The target was a LUD domain-containing protein from Archaeoglobaceae.

Target sequence: MKIVEALKANGVEVIITEKADVLIKNFENAHISYALSADEKTGVIFFGGFEEKMKAGLAEHHVAILKEEDVKENILLAYEHARRKSDVLFASSSASKTADIEGKTVFGMHGPRKFTVVLVVRK

Starting minibinder sequence: NKEEEKELKELAKELEELFAEMRRKKVPPIGLYGQPINTKNGVKDAIKAFKSMRDKIRKQLKEHDENQ

All structures and changes in binding described here were computed, and none was checked by experiment.

The first mutant combined F19M and F50A and was predicted to bind worse than the starting design, which remained the baseline. In the binder's first helix, Met19 kept the phenylalanine's contacts with target Thr42 and Val44 but lost Ser93. In the second helix, Ala50 no longer reached target Ile75 and Tyr79. Lost hydrophobic packing was the likely cost, though it could not be assigned to either mutation alone.

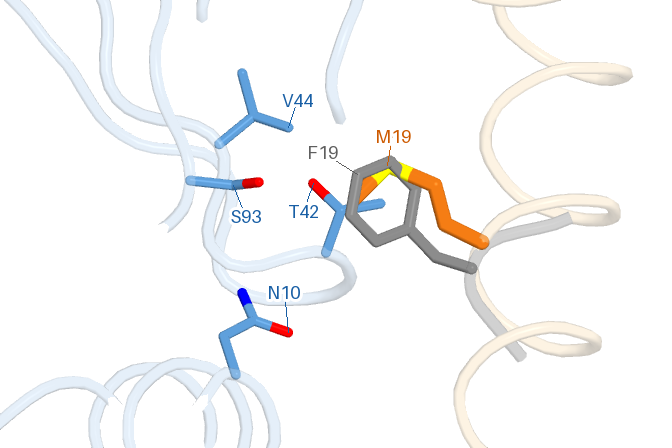
F19M beside target Asn10, Thr42, Val44 and Ser93, with the old side chain gray, the new one orange and target residues blue. Here and below, any dashes link polar atoms that lie close in one sampled model; the discussion ignores those that don't recur across predictions.

Y33L, in the binder's loop after the first helix, was predicted to be neutral. Tyr33 had rested against target Ala56, Phe90, Ser92 and Pro112 and hydrogen bonded to His62 and Ser92, whereas leucine only grazed Ala91. The contacts did not explain why so much could be lost without a penalty. The baseline kept tyrosine.

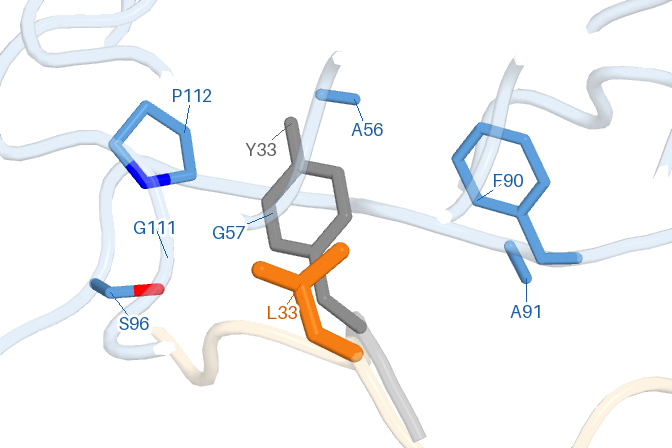
Y33L with target Ala56, Phe90, Ala91 and Pro112.

Pairing P29D with F50K was predicted to be severely damaging. Binder Pro29 had touched target Asn10 and Ser94, and binder Phe50 had covered target Ile75 and Tyr79. The mutant could not be placed reliably, so its contacts were unknown. A loosened loop or a charge on a hydrophobic patch could each have contributed, and both mutations were dropped.

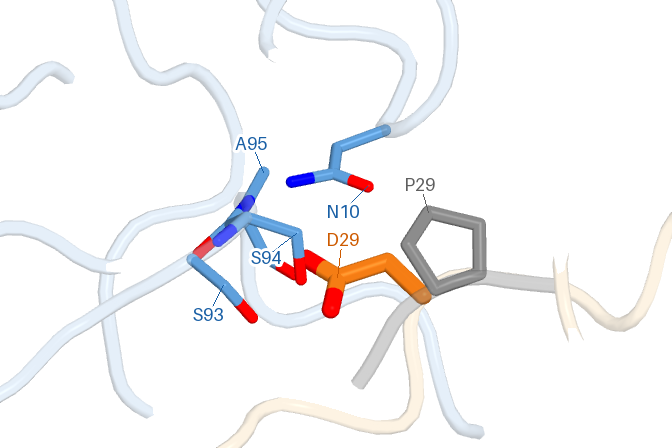
P29D near target Asn10, Ser93 and Ser94, with the mutant laid onto the earlier design's pose.

With K9E, in the first helix, predicted binding was unchanged. Lysine and glutamate both just brushed target Leu76, which suggested that charge mattered little here. Some contacts in the binder's loop rearranged without net benefit, and the mutation was not kept.

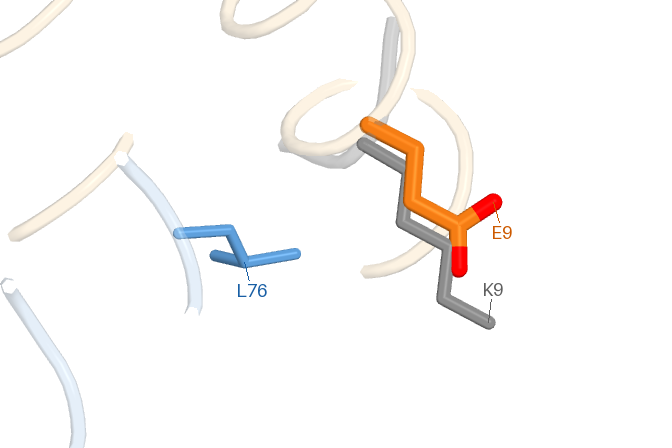
K9E next to target Leu76.

Y33H was predicted to strengthen binding and gave a new baseline. Histidine stayed against target Ala56 and Phe90 but, in this model, lacked the tyrosine's hydrogen bonds. Elsewhere, binder Leu8 gained contact with target Tyr79, and binder Lys9 and Ala12 with target Leu76, while some other contacts disappeared. The smaller ring may have let the first helix settle closer, although size alone could not be the reason, since leucine had brought no gain.

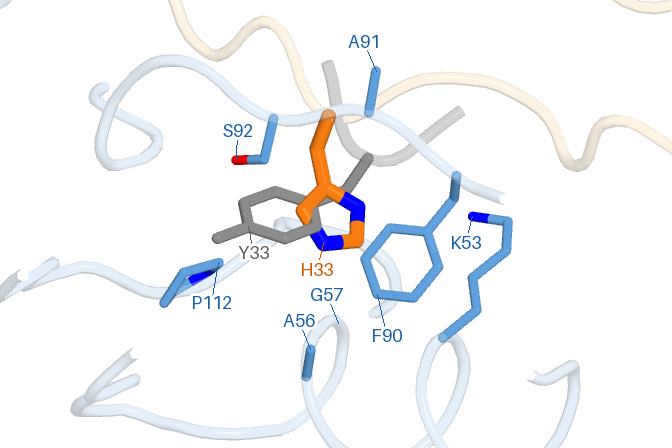
Y33H among target Ala56, Phe90, Ser92 and Pro112.

On that baseline, E16W was predicted to be strongly deleterious and was discarded. Glu16, in the binder's first helix, had formed a salt bridge with target Lys41 while lying near the like charge of target Asp39. Tryptophan simply leaned on that lysine, and binder Leu8 and Lys9 lost their new contacts. A bulky ring at this polar spot may have disturbed the seating of the helix.

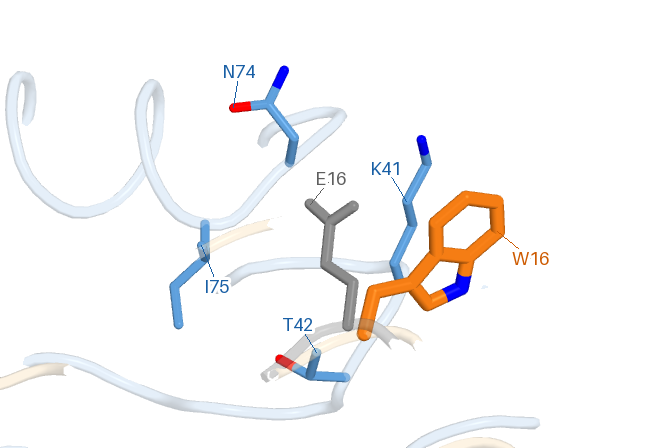
E16W with target Lys41, Thr42, Asn74 and Ile75.

R23Q, further along the same helix, was predicted to be tolerated. Glutamine retained the contact with target Ala9 and the hydrogen bond to the Lys41 backbone, but gave up those with Ala6 and the Thr42 backbone. A shorter, uncharged hydrogen bond donor apparently sufficed, though the baseline stayed with arginine.

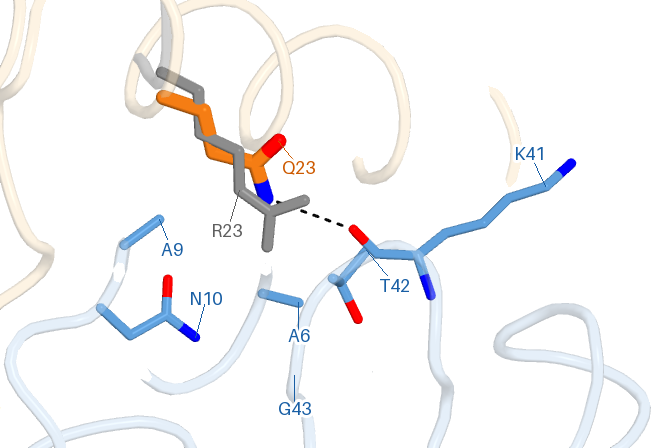
R23Q beside target Ala6, Ala9, Lys41 and Thr42.

K56R, in the second helix, left predicted binding about the same and was not carried forward. Lysine had no stable partner on the target, while arginine formed a salt bridge with target Asp100. Exposed ion pairs often add little because water already solvates both charges well, which may have applied here.

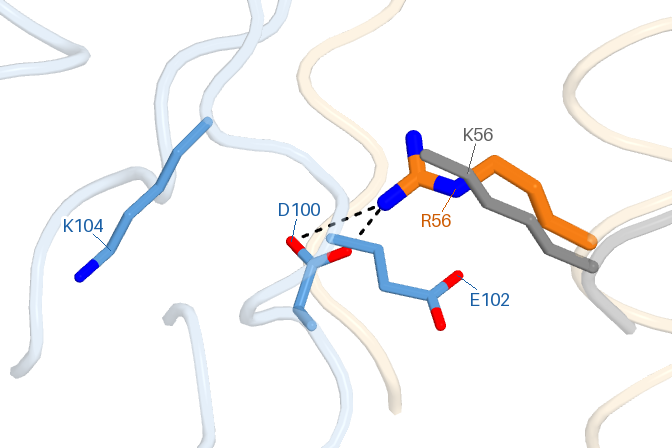
K56R near target Asp100, Glu102 and Lys104.

The double mutant F19N and Q35W was predicted to weaken binding. Binder Asn19 hydrogen bonded to the backbone of target Lys41 and touched Thr42, but lost Val44 and Ser93. In the binder's strand, Gln35 had hardly met the target, whereas Trp35 lay against target Ala91 and paired with its backbone. The result fit a preference for phenylalanine at position 19 without isolating it, and neither mutation was kept.

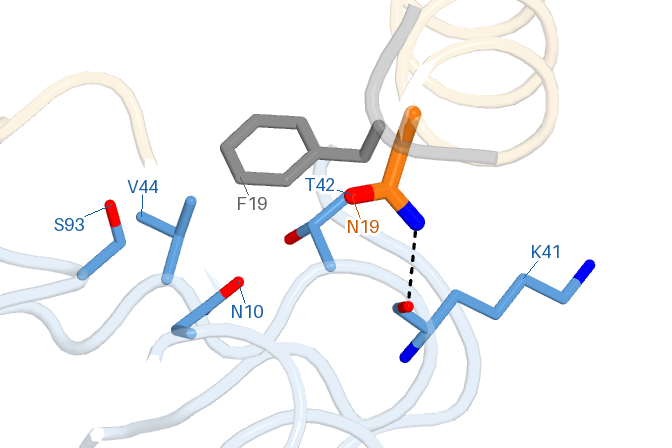
F19N with target Lys41, Thr42, Val44 and Ser93.

Predicted binding was reduced by K40E, in the loop after the strand. Binder Lys40 had lain against target Asp87 and formed a salt bridge with it. Glutamate put a negative charge beside that same carboxylate, so attraction probably turned into repulsion. Lysine stayed.

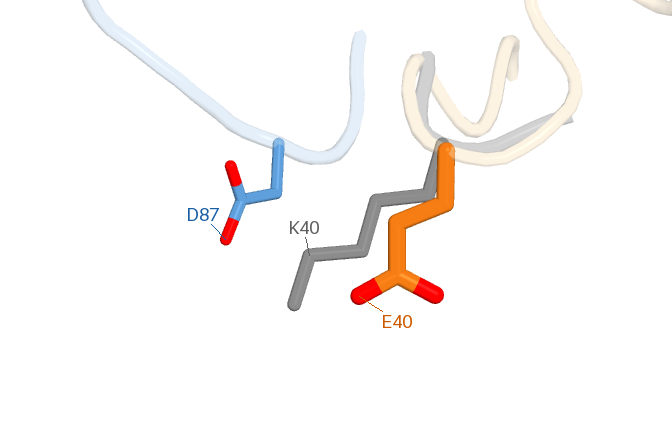
K40E next to target Asp87.

I37L, in the strand, was predicted to be damaging. Leucine preserved the isoleucine's packing and backbone pairing with target Leu89 and also reached Phe46 and Tyr79. However, binder Gly34 lost its hydrogen bond to target Lys53, and binder Lys40 its packing against target Asp87. The contacts gave no clear explanation, but the greater strand preference of beta-branched isoleucine may have mattered. The baseline did not change.

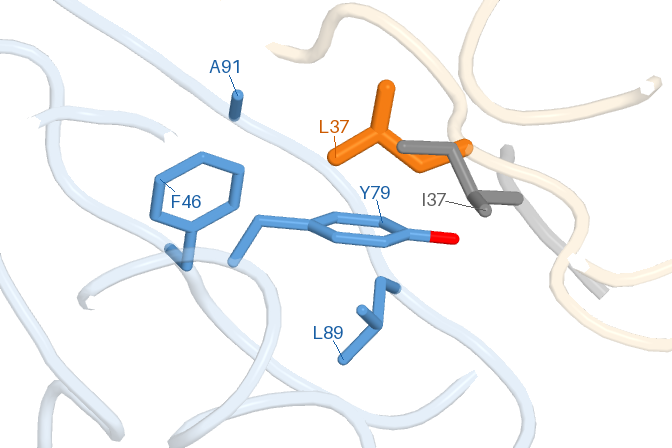
I37L among target Phe46, Tyr79, Leu89 and Ala91.

Together, E16K and V43D were predicted to be advantageous, and both entered the baseline. Binder Lys16 gave up the salt bridge to target Lys41, escaped the repulsion from Asp39 and only skimmed Thr42. In the second helix, Val43 had scarcely touched target Tyr79, whereas Asp43 hydrogen bonded to it and formed a salt bridge with target Arg83, despite the nearby Glu80. Binder Leu32 also gained backbone hydrogen bonds to target Ser94. The aspartate's new partners offered a plausible explanation, but neither mutation was tested alone.

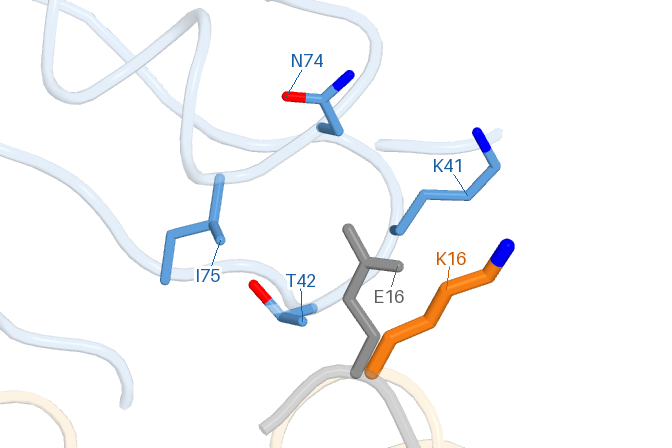
E16K with target Lys41, Thr42, Asn74 and Ile75.

The P36Y mutant was predicted to bind better and became the baseline. In the binder's strand, Pro36 had rested only on target Lys53, while tyrosine spread across target Phe50, Lys53 and Val88. Binder His33 also gained a hydrogen bond to target Ser92. The aromatic ring probably covered this largely nonpolar patch more fully, and replacing proline may have eased the strand's geometry.

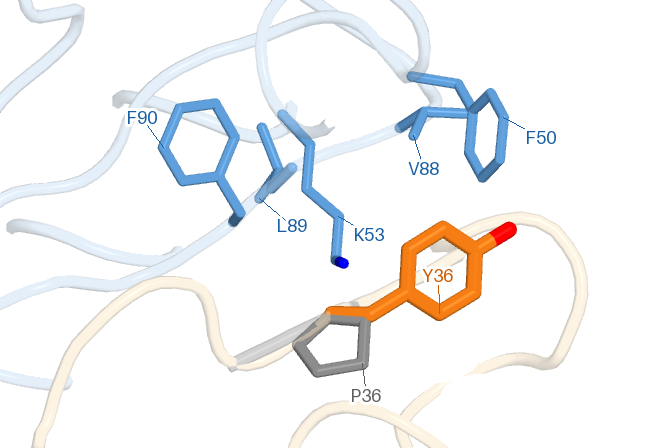
P36Y beside target Phe50, Lys53 and Val88.

H33R was predicted to weaken binding, so histidine was retained. By this stage, binder His33 sat among target Ala56, His62, Ser92, Pro112 and Phe115, with hydrogen bonds to His62 and Ser92. Arginine kept those bonds and added one to the target's Ser94 backbone, but packed only against Pro112. A long, charged side chain seemed to suit this pocket less well than a compact ring.

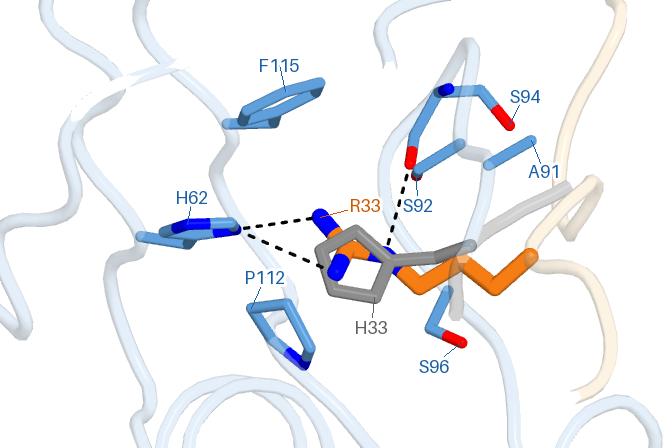
H33R with target His62, Ser92, Ser94, Pro112 and Phe115.

In the second helix, A46I was predicted to be deleterious and was set aside. Isoleucine kept the alanine's contact with target Tyr79 and added target Phe46. Meanwhile, binder Phe19 lost target Asn10, and binder Leu32 lost its backbone bonds to target Ser94. The extra bulk may have shifted the binder enough to spoil contacts elsewhere.

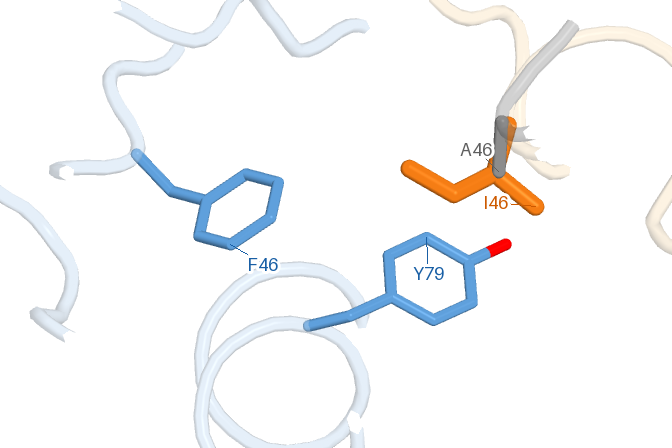
A46I next to target Phe46 and Tyr79.

The loop mutation P28Q was predicted to be neutral and was not adopted. Glutamine touched target Asn10, as proline had, and extended to Gly11. Neither the rigidity of proline nor the added contact appeared to matter much at this position.

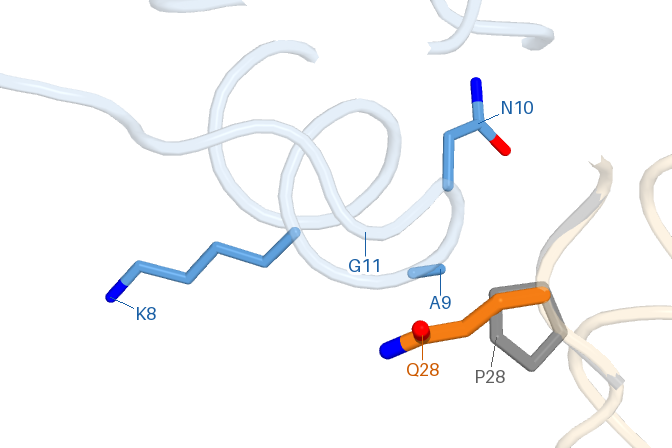
P28Q near target Ala9, Asn10 and Gly11.

Predicted binding was essentially unchanged by I30K, in the same loop. Binder Ile30 had leaned on target Lys97, while the new lysine made only glancing contact with target Ser94, Ala95 and Thr98. That packing seemed dispensable, but with nothing gained, isoleucine stayed.

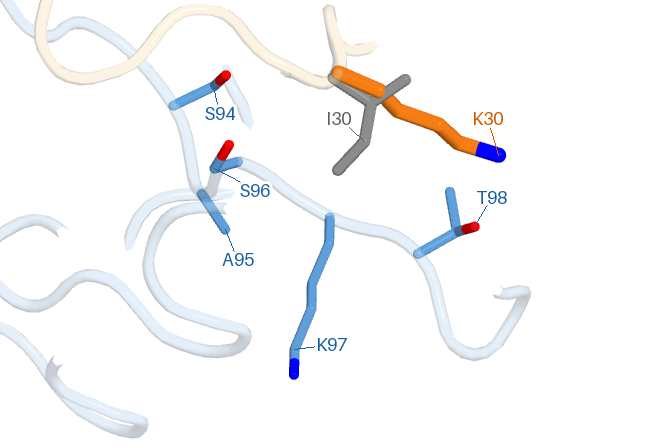
I30K with target Ser94, Ala95, Lys97 and Thr98.

The mutant carrying P29Q and H33S was predicted to bind far worse and was rejected. Binder Gln29 kept the proline's contact with target Asn10 and added a hydrogen bond. Binder Ser33 lost the histidine's packing and hydrogen bonds, only brushing target Ala91 and Asp100, and binder Leu32 lost its backbone pairing with target Ser93. Emptying the pocket may have hurt, but leucine had earlier lost similar contacts harmlessly, so a more flexible loop without Pro29 could also have been responsible.

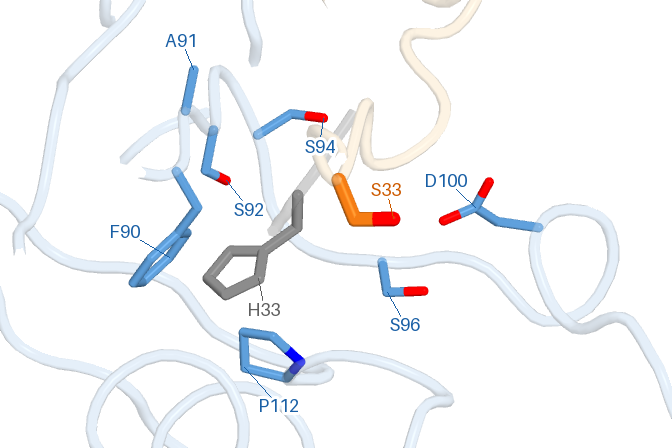
H33S among target Ala91, Ser92, Asp100 and Pro112.

The best design overall carried E16K, Y33H, P36Y and V43D. It was predicted to bind far better than the start, with a confidently modelled interface.

Final sequence: NKEEEKELKELAKELKELFAEMRRKKVPPIGLHGQYINTKNGDKDAIKAFKSMRDKIRKQLKEHDENQ

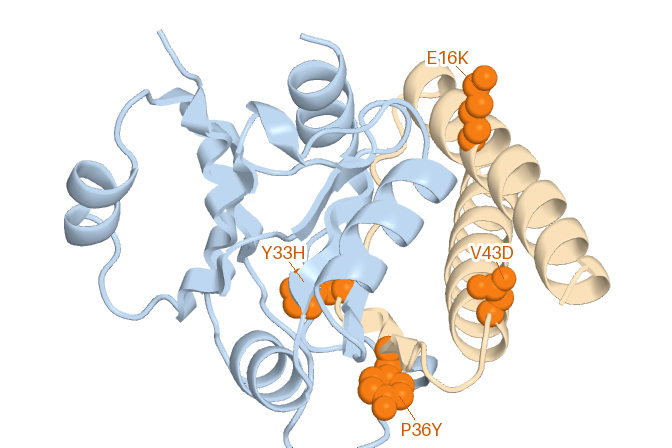
The final complex, with the target pale blue, the binder pale orange and the side chains that differ from the start as orange spheres.

For this target, the predictions favored a binder whose loop and strand, from Gly31 to Thr39, made backbone hydrogen bonds along the target stretch from Asp87 to Ala95. On that segment they preferred histidine at position 33, beside target His62 and Ser92, tyrosine at 36, over target Phe50, Lys53 and Val88, and isoleucine at 37, against target Leu89. Beyond the strand, they favored lysine over glutamate at binder position 40, near target Asp87. Aspartate at 43, facing target Tyr79 and Arg83, was favored in combination with lysine at 16.

The binder's helices supplied the flanking packing, with Leu8 and Ala12 on target Leu76, a small Ala46 on target Tyr79, Phe19 on target Thr42 and Val44, and Phe50 on target Phe46 and Ile75. The case for keeping both binder phenylalanines and Pro29 rested on double mutants only. Binder positions 9, 23, 28, 30 and 56 each tolerated the one substitution tried. The predictions argued against tryptophan at 16, arginine at 33, leucine at 37, a negative charge at 40 and added bulk at 46, even where those side chains made new contacts.